Student: The target is a substrate binding domain-containing protein from Pseudomonadota.

Its sequence is: MTDRYLDLVAEGVTLAIRIGRLDDSSLVARKLMDNRRLLVASPAYLAQHGAPAAVADLAAHVCLNLAVNRDAELWRLTGPDGERSLRPQGRIRADNGDAIRQLAIDGLGIAFLSSATVAAALDSGELVQVLPQWGGRPSGVYGVCPQRPAPPSARAAMDFLASRWA

The starting nanobody, numbered sequentially along the chain, is: QVQLQESGGGLVQAGGSLRLSCAASGTIFRIYGMGWYRQAPGKERELVAGISSGGRTNYADSVKGRFTISRDNAKNTVYLQMNSLKPEDTAVYYCAVLARNYRNGNYFPFYWGQGTQVTVSS

This is the structural model for those sequences.
Amino acid sequence: MTDRYLDLVAEGVTLAIRIGRLDDSSLVARKLMDNRRLLVASPAYLAQHGAPAAVADLAAHVCLNLAVNRDAELWRLTGPDGERSLRPQGRIRADNGDAIRQLAIDGLGIAFLSSATVAAALDSGELVQVLPQWGGRPSGVYGVCPQRPAPPSARAAMDFLASRWA
Amino acid sequence: QVQLQESGGGLVQAGGSLRLSCAASGTIFRIYGMGWYRQAPGKERELVAGISSGGRTNYADSVKGRFTISRDNAKNTVYLQMNSLKPEDTAVYYCAVLARNYRNGNYFPFYWGQGTQVTVSS
């Protein structure tokens, strides 16, 4: 689960952006968009290396790994046959999802990134899905306010972000 | 590696017919859509017809009623039957593999064949 913070300094309100599931929360939260990790690659990469037809084919591809810690290398995929897990054997690693997205756009390999992270690249065609029946478990992107009840300014900010990000 | 092999192009008189074929290697044929594009001299490449992996078709307005796209999943082959050909149909025709943008449902070509020339004489 990855959090980002948006600080509304002019309003004196703290708003967090959380990617994941809100299983149990005393925080005021608003779902800003649906989210799911997707397998993606650039058209240039696929032209040179072909597209995988099955999860097992990922072993023959360059897979771009998020190297946050040792467990961050495991890709958990949900698809028509249930769940499968793999540790990609790529030599290319980076420490954040934005860097991995740019490496994938540049044609260096297949990435497994949140749909929120790759939405613009999918819309532009810089990236396309591979194995589109497979992906991470469904989740969301949430605006989370630590203040309870949330002030009107925090509610307005969450409404604004939801309207811009949906 | 994705490989697309187009065939069936050539010279034909106006009013005639041609059938283009595009054989795809590998198994990606069943995952993605397929399409035919064409590029006339001095013009940008344009979509002619597309077919989803599930068989749903779409056509450019300029070819509706004259062209038919179809697919044979057992042979990993997509066809373009072109009837009532006009000189304006003269172009290089390209087979393409199409990905669907899940956000808006639009199709985007990400792999191209080498093209086959279709020339329609008056």
């Amino acid at each position: 689960m990855t959090d980002r913070y948006l600080d509304l300094v002019a309003e004196g309100v703290t708003l967090a952006i959380r990617i994941g599931r809100l299983d149990d929360s005393s925080l005021v939260a608003r779902k800003l968009m649906d989210n799911r990790r997707l397998l993606v690659a650039s058209p240039a990469y696929l032209a040179q290396h072909g597209a995988p037809a099955a999860v097992a084919d990922l072993a023959a591809h360059v897979c771009l790994n998020l190297a946050v810690n040792r467990d961050a290398e495991l890709w958990r995929l949900t698809g028509p046959d249930g769940e499968r897990s793999l540790r990609p054997q790529g030599r290319i690693r980076a420490d954040n999802g934005d860097a991995i997205r740019q490496l994938a756009i540049d044609g260096l390999g297949i990435a497994f990134l949140s749909s929120a992270t790759v939405a613009a690249a999918l819309d532009s065609g810089e990236l396309v899905q591979v194995l589109p029946q497979w992906g991470g478990r469904p989740s969301g992107v949430y605006g989370v306010c630590p203040q309870r009840p949330a002030p009107p300014s925090a509610r307005a900010a969450m409404d604004f972000l939801a309207s811009r990000w949906a | 590696q994705v490989q697309l092999q187009e065939s069936g192009g050539g010279l034909v008189q106006a009013g005639g017919s041609l059938r283009l074929s595009c054989a795809a290697s590998g198994t990606i044929f069943r995952i993605y859509g397929m399409g035919w594009y064409r590029q006339a001299p001095g013009k940008e490449r344009e979509l002619v017809a597309g077919i989803s992996s599930g068989g749903r078709t779409n056509y450019a307005d300029s070819v509706k009623g004259r062209f038919t796209i179809s697919r044979d999943n057992a042979k990993n082959t997509v066809y373009l039957q072109m009837n009532s050909l006009k000189p304006e149909d003269t172009a290089v025709y390209y087979c393409a593999v199409l990905a669907r943008n899940y956000r808006n449902g639009n199709y985007f070509p990400f792999y191209w064949g080498q093209g086959t020339q279709v020339t329609v004489s008056s």

Tutor: All structures and binding outcomes here are computed predictions, not measurements.

Student: The first round makes T27F/R103Y/Y111M in the binder. Thr27 in CDR1 grazes the target's Ala53. In CDR3, Arg103 lies against target Ala119 and forms a salt bridge with Asp123, while Tyr111 rests on Ala47. Does this impair predicted binding?

Tutor: Yes, severely, and no reliable complex emerges. Tyrosine cannot replace arginine's charge pairing, a plausible cause, though the three changes share the blame. The starting design remains the parent sequence.

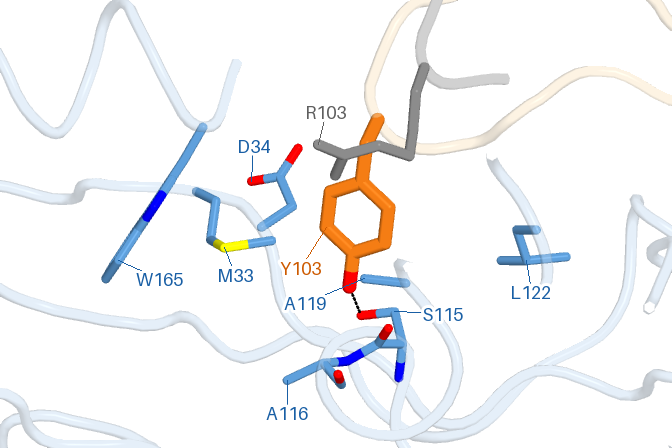
R103Y near target Ala119, Leu122 and Trp165, with the old side chain gray, the new one orange and target residues blue. Dashes in these pictures mark polar contacts in a single prediction; a bond that most other predictions lack is treated as absent in the text.

Student: Phe108 in CDR3 lies over the target's Gly125 and Val128. Would F108E strengthen the modelled grip?

Tutor: No, it weakens the predicted grip and leaves the binder's placement uncertain. A carboxylate is costly to strip of water, so it probably suits this nonpolar loop surface poorly. Phe108 stays.

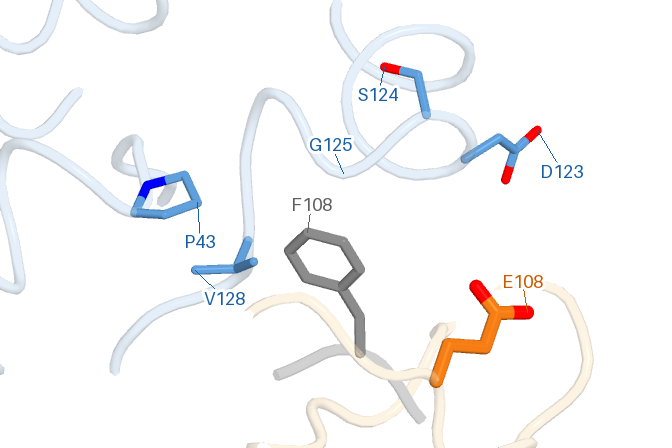
F108E beside target Pro43, Gly125 and Val128.

Student: Ile31 in CDR1 touches target Ala53 and Pro132. Comment on whether I31V favours or disfavours computed binding.

Tutor: It favours predicted binding and joins the parent sequence. Valine keeps Ala53 but gives up Pro132. Binder Thr27 gains a hydrogen bond to the target backbone at Ala51, while Asn101 loses one at Leu122. A smaller branched side chain may let CDR1 settle more comfortably.

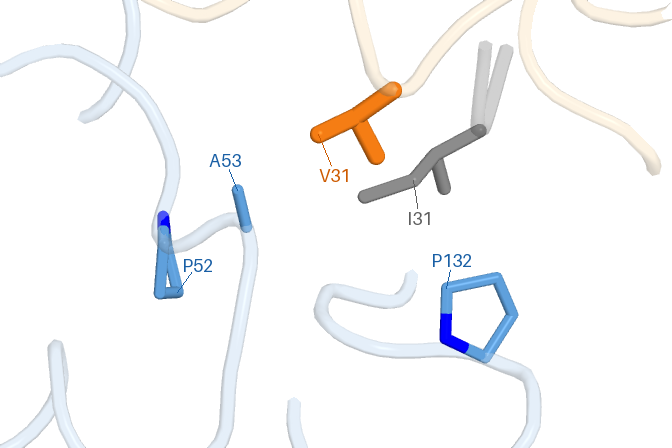
I31V with target Pro52, Ala53 and Pro132.

Student: Binder Tyr102 nestles against target Leu38, Ser115 and Leu122, Arg103 still pairs with Asp123, and Tyr111 meets Ala47. Is Y102W/R103D/Y111L an improvement or a regression?

Tutor: A large predicted regression, without a dependable binding position, so it is dropped. Aspartate would put a negative charge near the target's Asp123, and tryptophan might crowd the leucines, but neither effect is isolated.

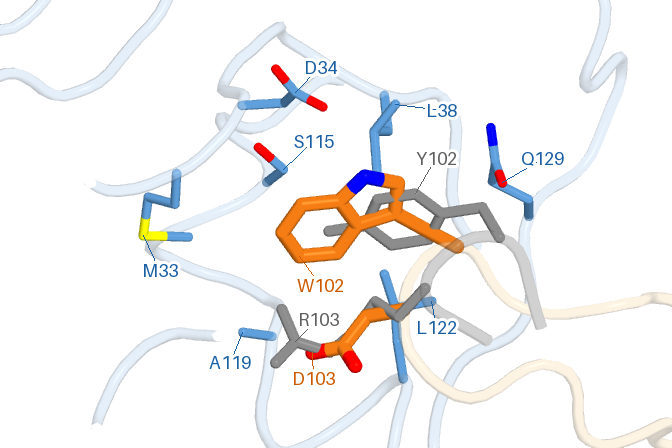
Y102W and R103D near target Leu38, Ser115, Ala119 and Leu122.

Student: Binder Ile28 contacts target Leu46, Phe108 covers Gly125 and Val128, and Tyr111 sits on Ala47. Tighter or looser after I28L/F108Y/Y111N?

Tutor: Looser, by prediction, so the parent sequence stands. The binder shifts, with Leu28 moving to target Ala51 and Ala53. Tyr108 keeps the ring's contacts and adds a hydrogen bond to the Asp123 backbone, but Asn111 finds no steady partner. Binder Thr27, Tyr32 and Asn101 lose their earlier hydrogen bonds, although Tyr32 finds another at target Pro52. The losses apparently outweigh the gains.

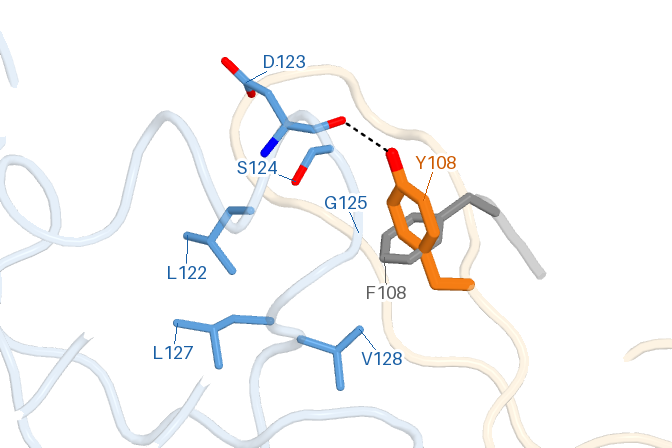
F108Y alongside target Asp123, Gly125 and Val128.

Student: I28G/Y111V alters the same binder residues that touch target Leu46 and Ala47. Is this variant predicted to bind less well than the parent sequence?

Tutor: No, comparable binding is predicted, and the pair is not adopted. Gly28 only skims target Ala51 and Ala53, and Val111 has no lasting contact. Binder Tyr32 trades its backbone hydrogen bond at target Gln129 for one at Pro52 and meets Ala51 and Val130, perhaps offsetting contacts lost by Tyr102 and Phe108.

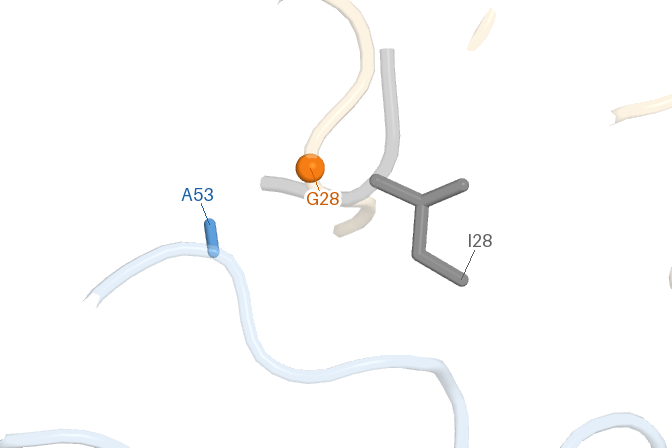
I28G near target Ala53.

Student: Binder Val31 touches target Ala53, Tyr102 contacts Leu38, Ser115 and Leu122, and Phe110 in CDR3 sits among Pro43, Leu46 and Val128. Does V31Q/Y102K/F110W impair modelled binding?

Tutor: Yes, predicted binding is badly impaired, with no trustworthy arrangement of the pair. Two largely nonpolar contacts receive polar or charged groups and a third receives a bigger ring. Any of these could be responsible, and none is kept.

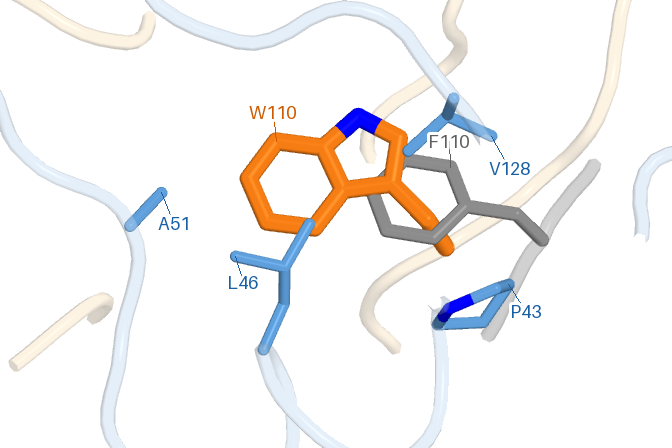
F110W among target Pro43, Leu46, Ala51 and Val128.

Student: Would V31G alone, at the binder's contact with target Ala53, be expected to strengthen the grip?

Tutor: No, the predicted grip is far weaker and the binder has no clear position. Trimming isoleucine to valine helps, but removing the side chain probably sacrifices the Ala53 contact and loosens CDR1. Val31 stays.

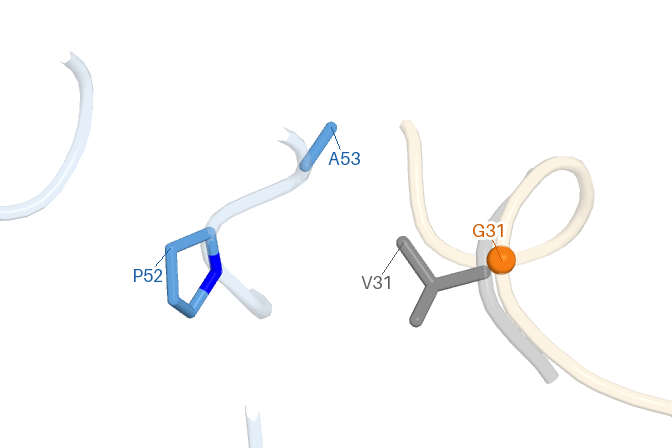
V31G beside target Pro52 and Ala53.

Student: Binder Thr27 hydrogen bonds to the target's Ala51 backbone, Ile28 touches Leu46, and Asn101 in CDR3 hydrogen bonds to Asp123. Does T27Q/I28G/N101K favour or disfavour computed binding?

Tutor: It favours binding in the prediction, and all three are carried forward. The new residues make only glancing contacts, and Lys101 shows no salt bridge with target Asp123. Binder Val31 leaves Ala53, but Phe29 now meets Ala51, while Tyr102 reaches Ala119 and hydrogen bonds through its backbone to Asp123. The benefit may come from repositioning neighbours, with no single change earning the credit.

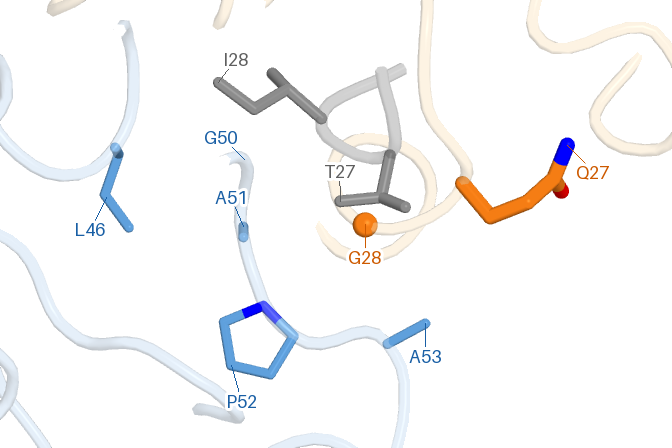
I28G and T27Q by target Leu46, Ala51, Pro52 and Ala53.

Student: Binder Tyr111 still leans on target Ala47. Is Y111V by itself an improvement or a regression over this parent sequence?

Tutor: A predicted improvement, and it is kept. Val111 retains Ala47. The binder's framework Gln3 now touches that residue and hydrogen bonds to its backbone, replacing a bond from Val2, and Phe29 gains target Gly50, though Tyr102 loses its bond to Asp123. A compact side chain may suit this helix surface. Its earlier pairing with I28G brings no gain, so context seems to matter.

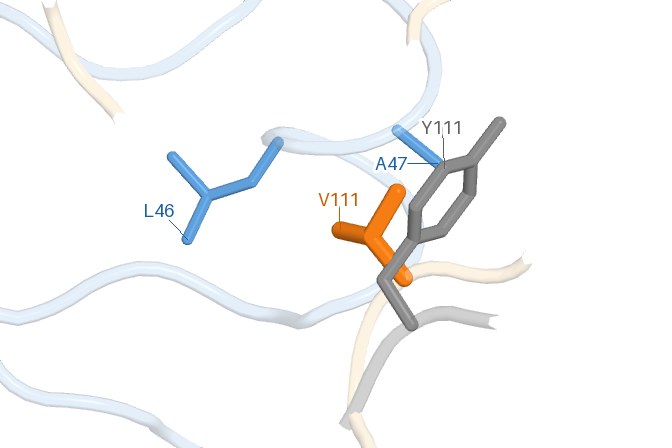
Y111V next to target Leu46 and Ala47.

Student: Tyr32 in CDR1 hydrogen bonds to the target backbone at Gln129. Tighter or looser after Y32T?

Tutor: Much looser, as modelled, with no convincing complex, so the change is set aside. Threonine is probably too short to make that bond, and in this sequence nothing appears to compensate.

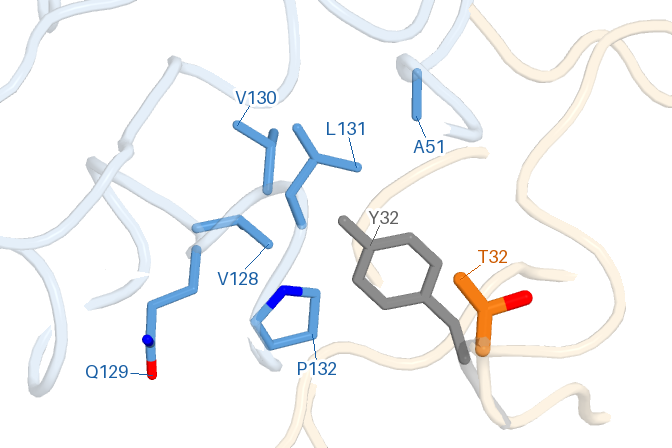
Y32T with target Ala51, Gln129 and Val130.

Student: Binder Gly28 brushes target Ala51 through Ala53, Phe29 lies on Gly50 and Ala51, and Tyr102 contacts Leu38, Ser115, Ala119 and Leu122. Would the G28K/F29H/Y102S variant be expected to bind less well?

Tutor: Yes, much weaker binding is predicted, and the placement is unresolved. Serine would leave most of the tyrosine's patch uncovered, although the more polar CDR1 could also contribute. The parent sequence is unchanged.

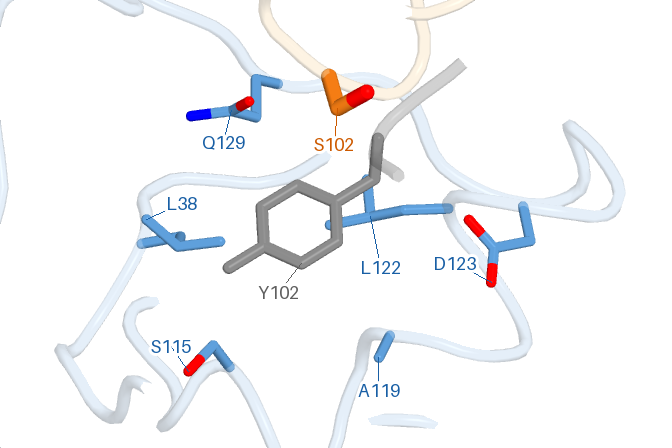
Y102S near target Leu38, Ser115, Ala119 and Leu122.

Student: Binder Phe110 sits against target Pro43, Leu46 and Val128. Does F110L impair computed binding?

Tutor: Yes, predicted binding falls sharply, with no settled docking position. Leucine is still hydrophobic, so the size and flat shape of phenylalanine probably matter for spanning this patch. Phe110 is retained.

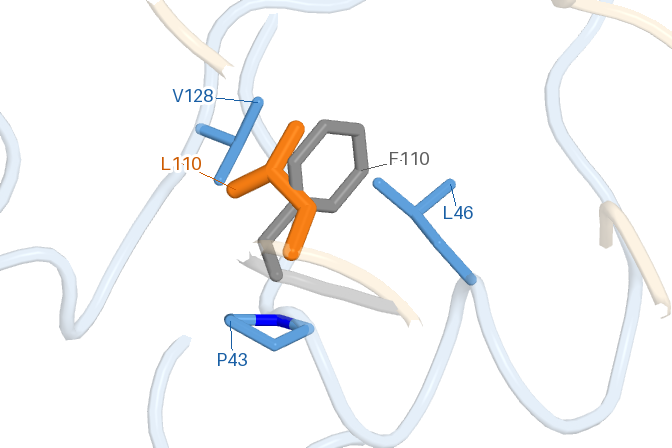
F110L facing target Pro43, Leu46 and Val128.

Student: Binder Tyr32 still bonds to the target's Gln129 backbone, and Asn104 in CDR3 has no regular target contact. Would Y32T/N104S strengthen the modelled grip?

Tutor: Yes, it strengthens the predicted grip and becomes the parent sequence. The binder shifts, leaving Thr32 just grazing target Ala51. Binder Gln1 and Val2 form backbone-to-backbone hydrogen bonds with target Gln48 and Ala47, while Gln3 lets go of Ala47 and Phe29 of Gly50. Since Y32T alone does so poorly, N104S makes the difference here, yet Ser104 has no steady contact either. The contacts do not explain this rescue.

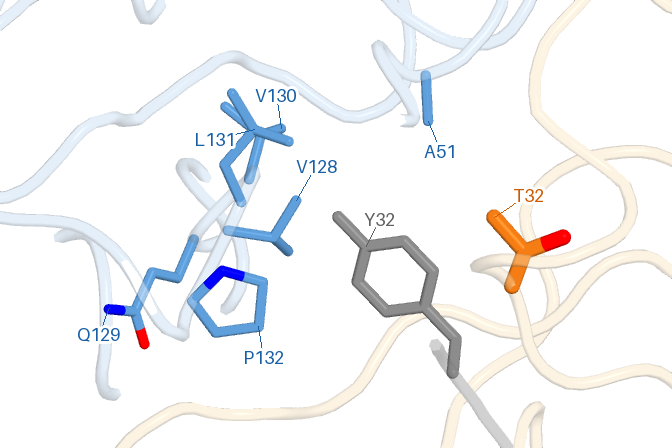
Y32T near target Ala51, Val128, Gln129 and Pro132.

Student: Arg100 in CDR3 makes only slight contact with target Val128. Comment on whether R100S favours or disfavours computed binding.

Tutor: It strongly disfavours predicted binding, and no credible complex forms, so Arg100 stays. So light a contact cannot account for that. Arginine might support the loop's shape or contribute useful charge.

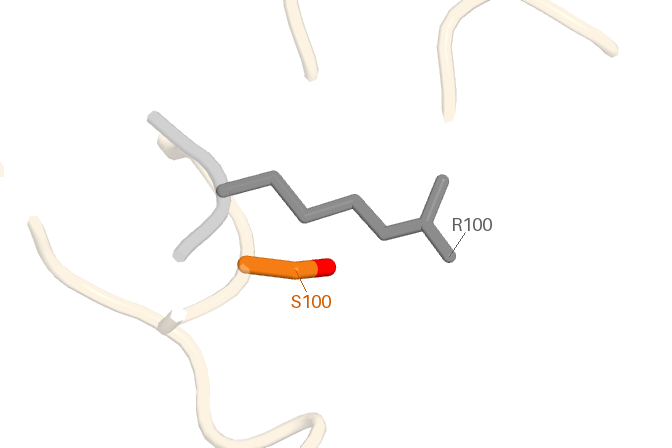
R100S, with no target residue close enough to be drawn.

Student: Binder Arg100 skims target Val128, Phe108 now covers Pro43, Gly125 and Val128, and Phe110 rests on Pro43, Leu46 and Ala47. Is R100E/F108Y/F110M an improvement or a regression?

Tutor: A steep predicted regression, with the binding position in doubt, and it is discarded. Positions 100 and 110 each prove sensitive to a single change, so either could explain it without implicating Tyr108.

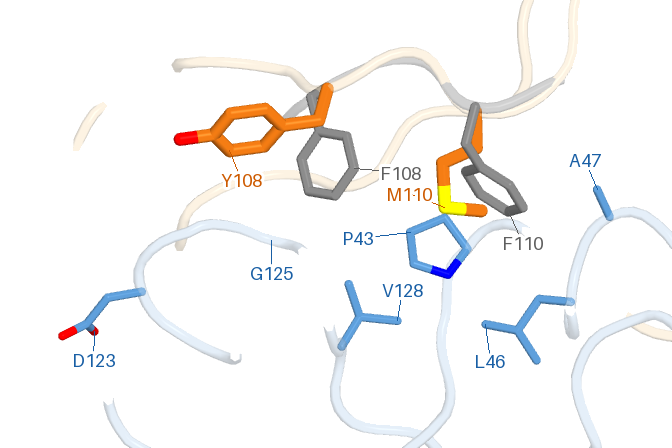
F108Y and F110M by target Pro43, Leu46, Ala47, Gly125 and Val128.

Student: Binder Val31 again touches target Ala53, Tyr102 meets Leu38, Leu122 and Gln129, and Phe110 lies on Pro43, Leu46 and Ala47. Tighter or looser after V31Y/Y102F/F110N?

Tutor: Far looser by prediction, with no well-defined complex, so none is adopted. Polar asparagine on the phenylalanine's nonpolar patch is a likely culprit, and tyrosine may be too bulky at 31. This cannot tell us whether Tyr102 needs its hydroxyl.

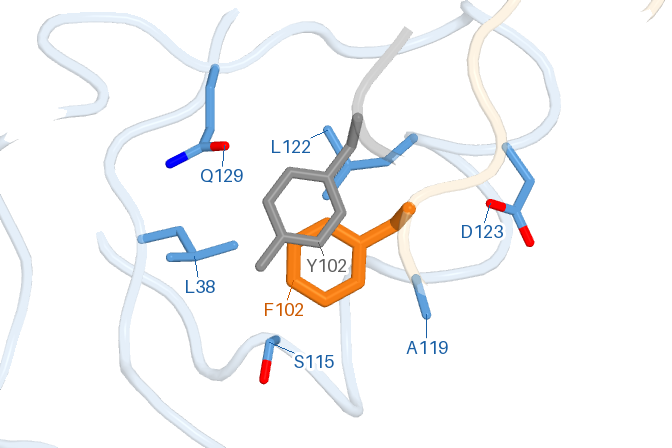
Y102F with target Leu38, Leu122 and Gln129.

Student: Binder Gly28 grazes target Ala51, and Tyr102 contacts Leu38, Leu122 and Gln129. Arg103 pairs with Asp123 and hydrogen bonds to the Trp165 backbone. Is the G28S/Y102A/R103K variant predicted to bind less well?

Tutor: Yes, far weaker binding is predicted, and the binder cannot be placed reliably. Alanine removes the ring, while lysine keeps the charge but may not bridge both of arginine's partners. The effects cannot be separated, and the parent sequence holds.

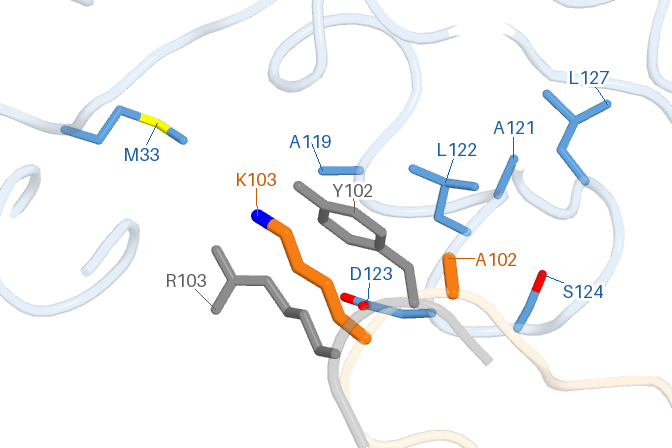
Y102A and R103K near target Ala119, Leu122 and Asp123.

Student: Which design comes out best overall?

Tutor: The one carrying T27Q/I28G/I31V/Y32T/N101K/N104S/Y111V. It has a confidently modelled interface and is predicted to bind far better than the start.

Its sequence is: QVQLQESGGGLVQAGGSLRLSCAASGQGFRVTGMGWYRQAPGKERELVAGISSGGRTNYADSVKGRFTISRDNAKNTVYLQMNSLKPEDTAVYYCAVLARKYRSGNYFPFVWGQGTQVTVSS

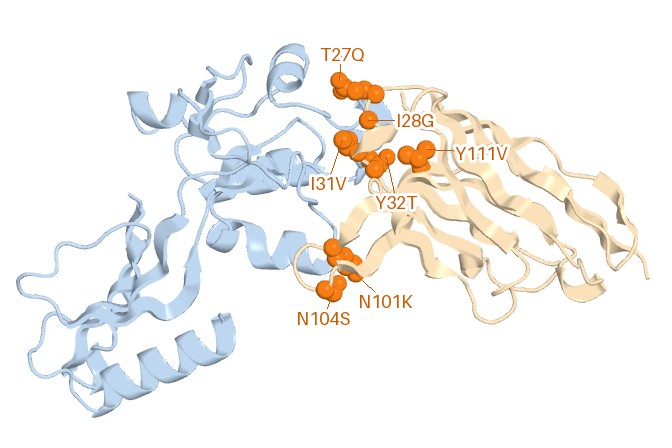
The whole final complex, with the target pale blue, the binder pale orange and side chains that differ from the start as orange spheres.

Student: What does this target want from a binder?

Tutor: The predictions favour a CDR3 that covers nonpolar patches with rings: Phe110 on target Pro43, Leu46 and Ala47, Phe108 on Pro43, Gly125 and Val128, and Tyr102 on Leu38, Leu122 and Gln129. Ala99 adds contact with Val128, and Arg103 supplies the salt bridge to Asp123. Every variant replacing Tyr102 or Arg103 fares badly, though always with other changes present.

Around that core, they favour compact valines at binder positions 31 and 111, against target Ala53 and Ala47. Backbone hydrogen bonds join binder Gln1, Val2 and Gln27 to target Gln48, Ala47 and Ala51, with Gln27 also reaching Asp57 and His61.

They argue against a negative charge at 108, shrinking Phe110, removing the side chain at 31, replacing Arg100 despite its slight contact, and introducing Thr32 without Ser104.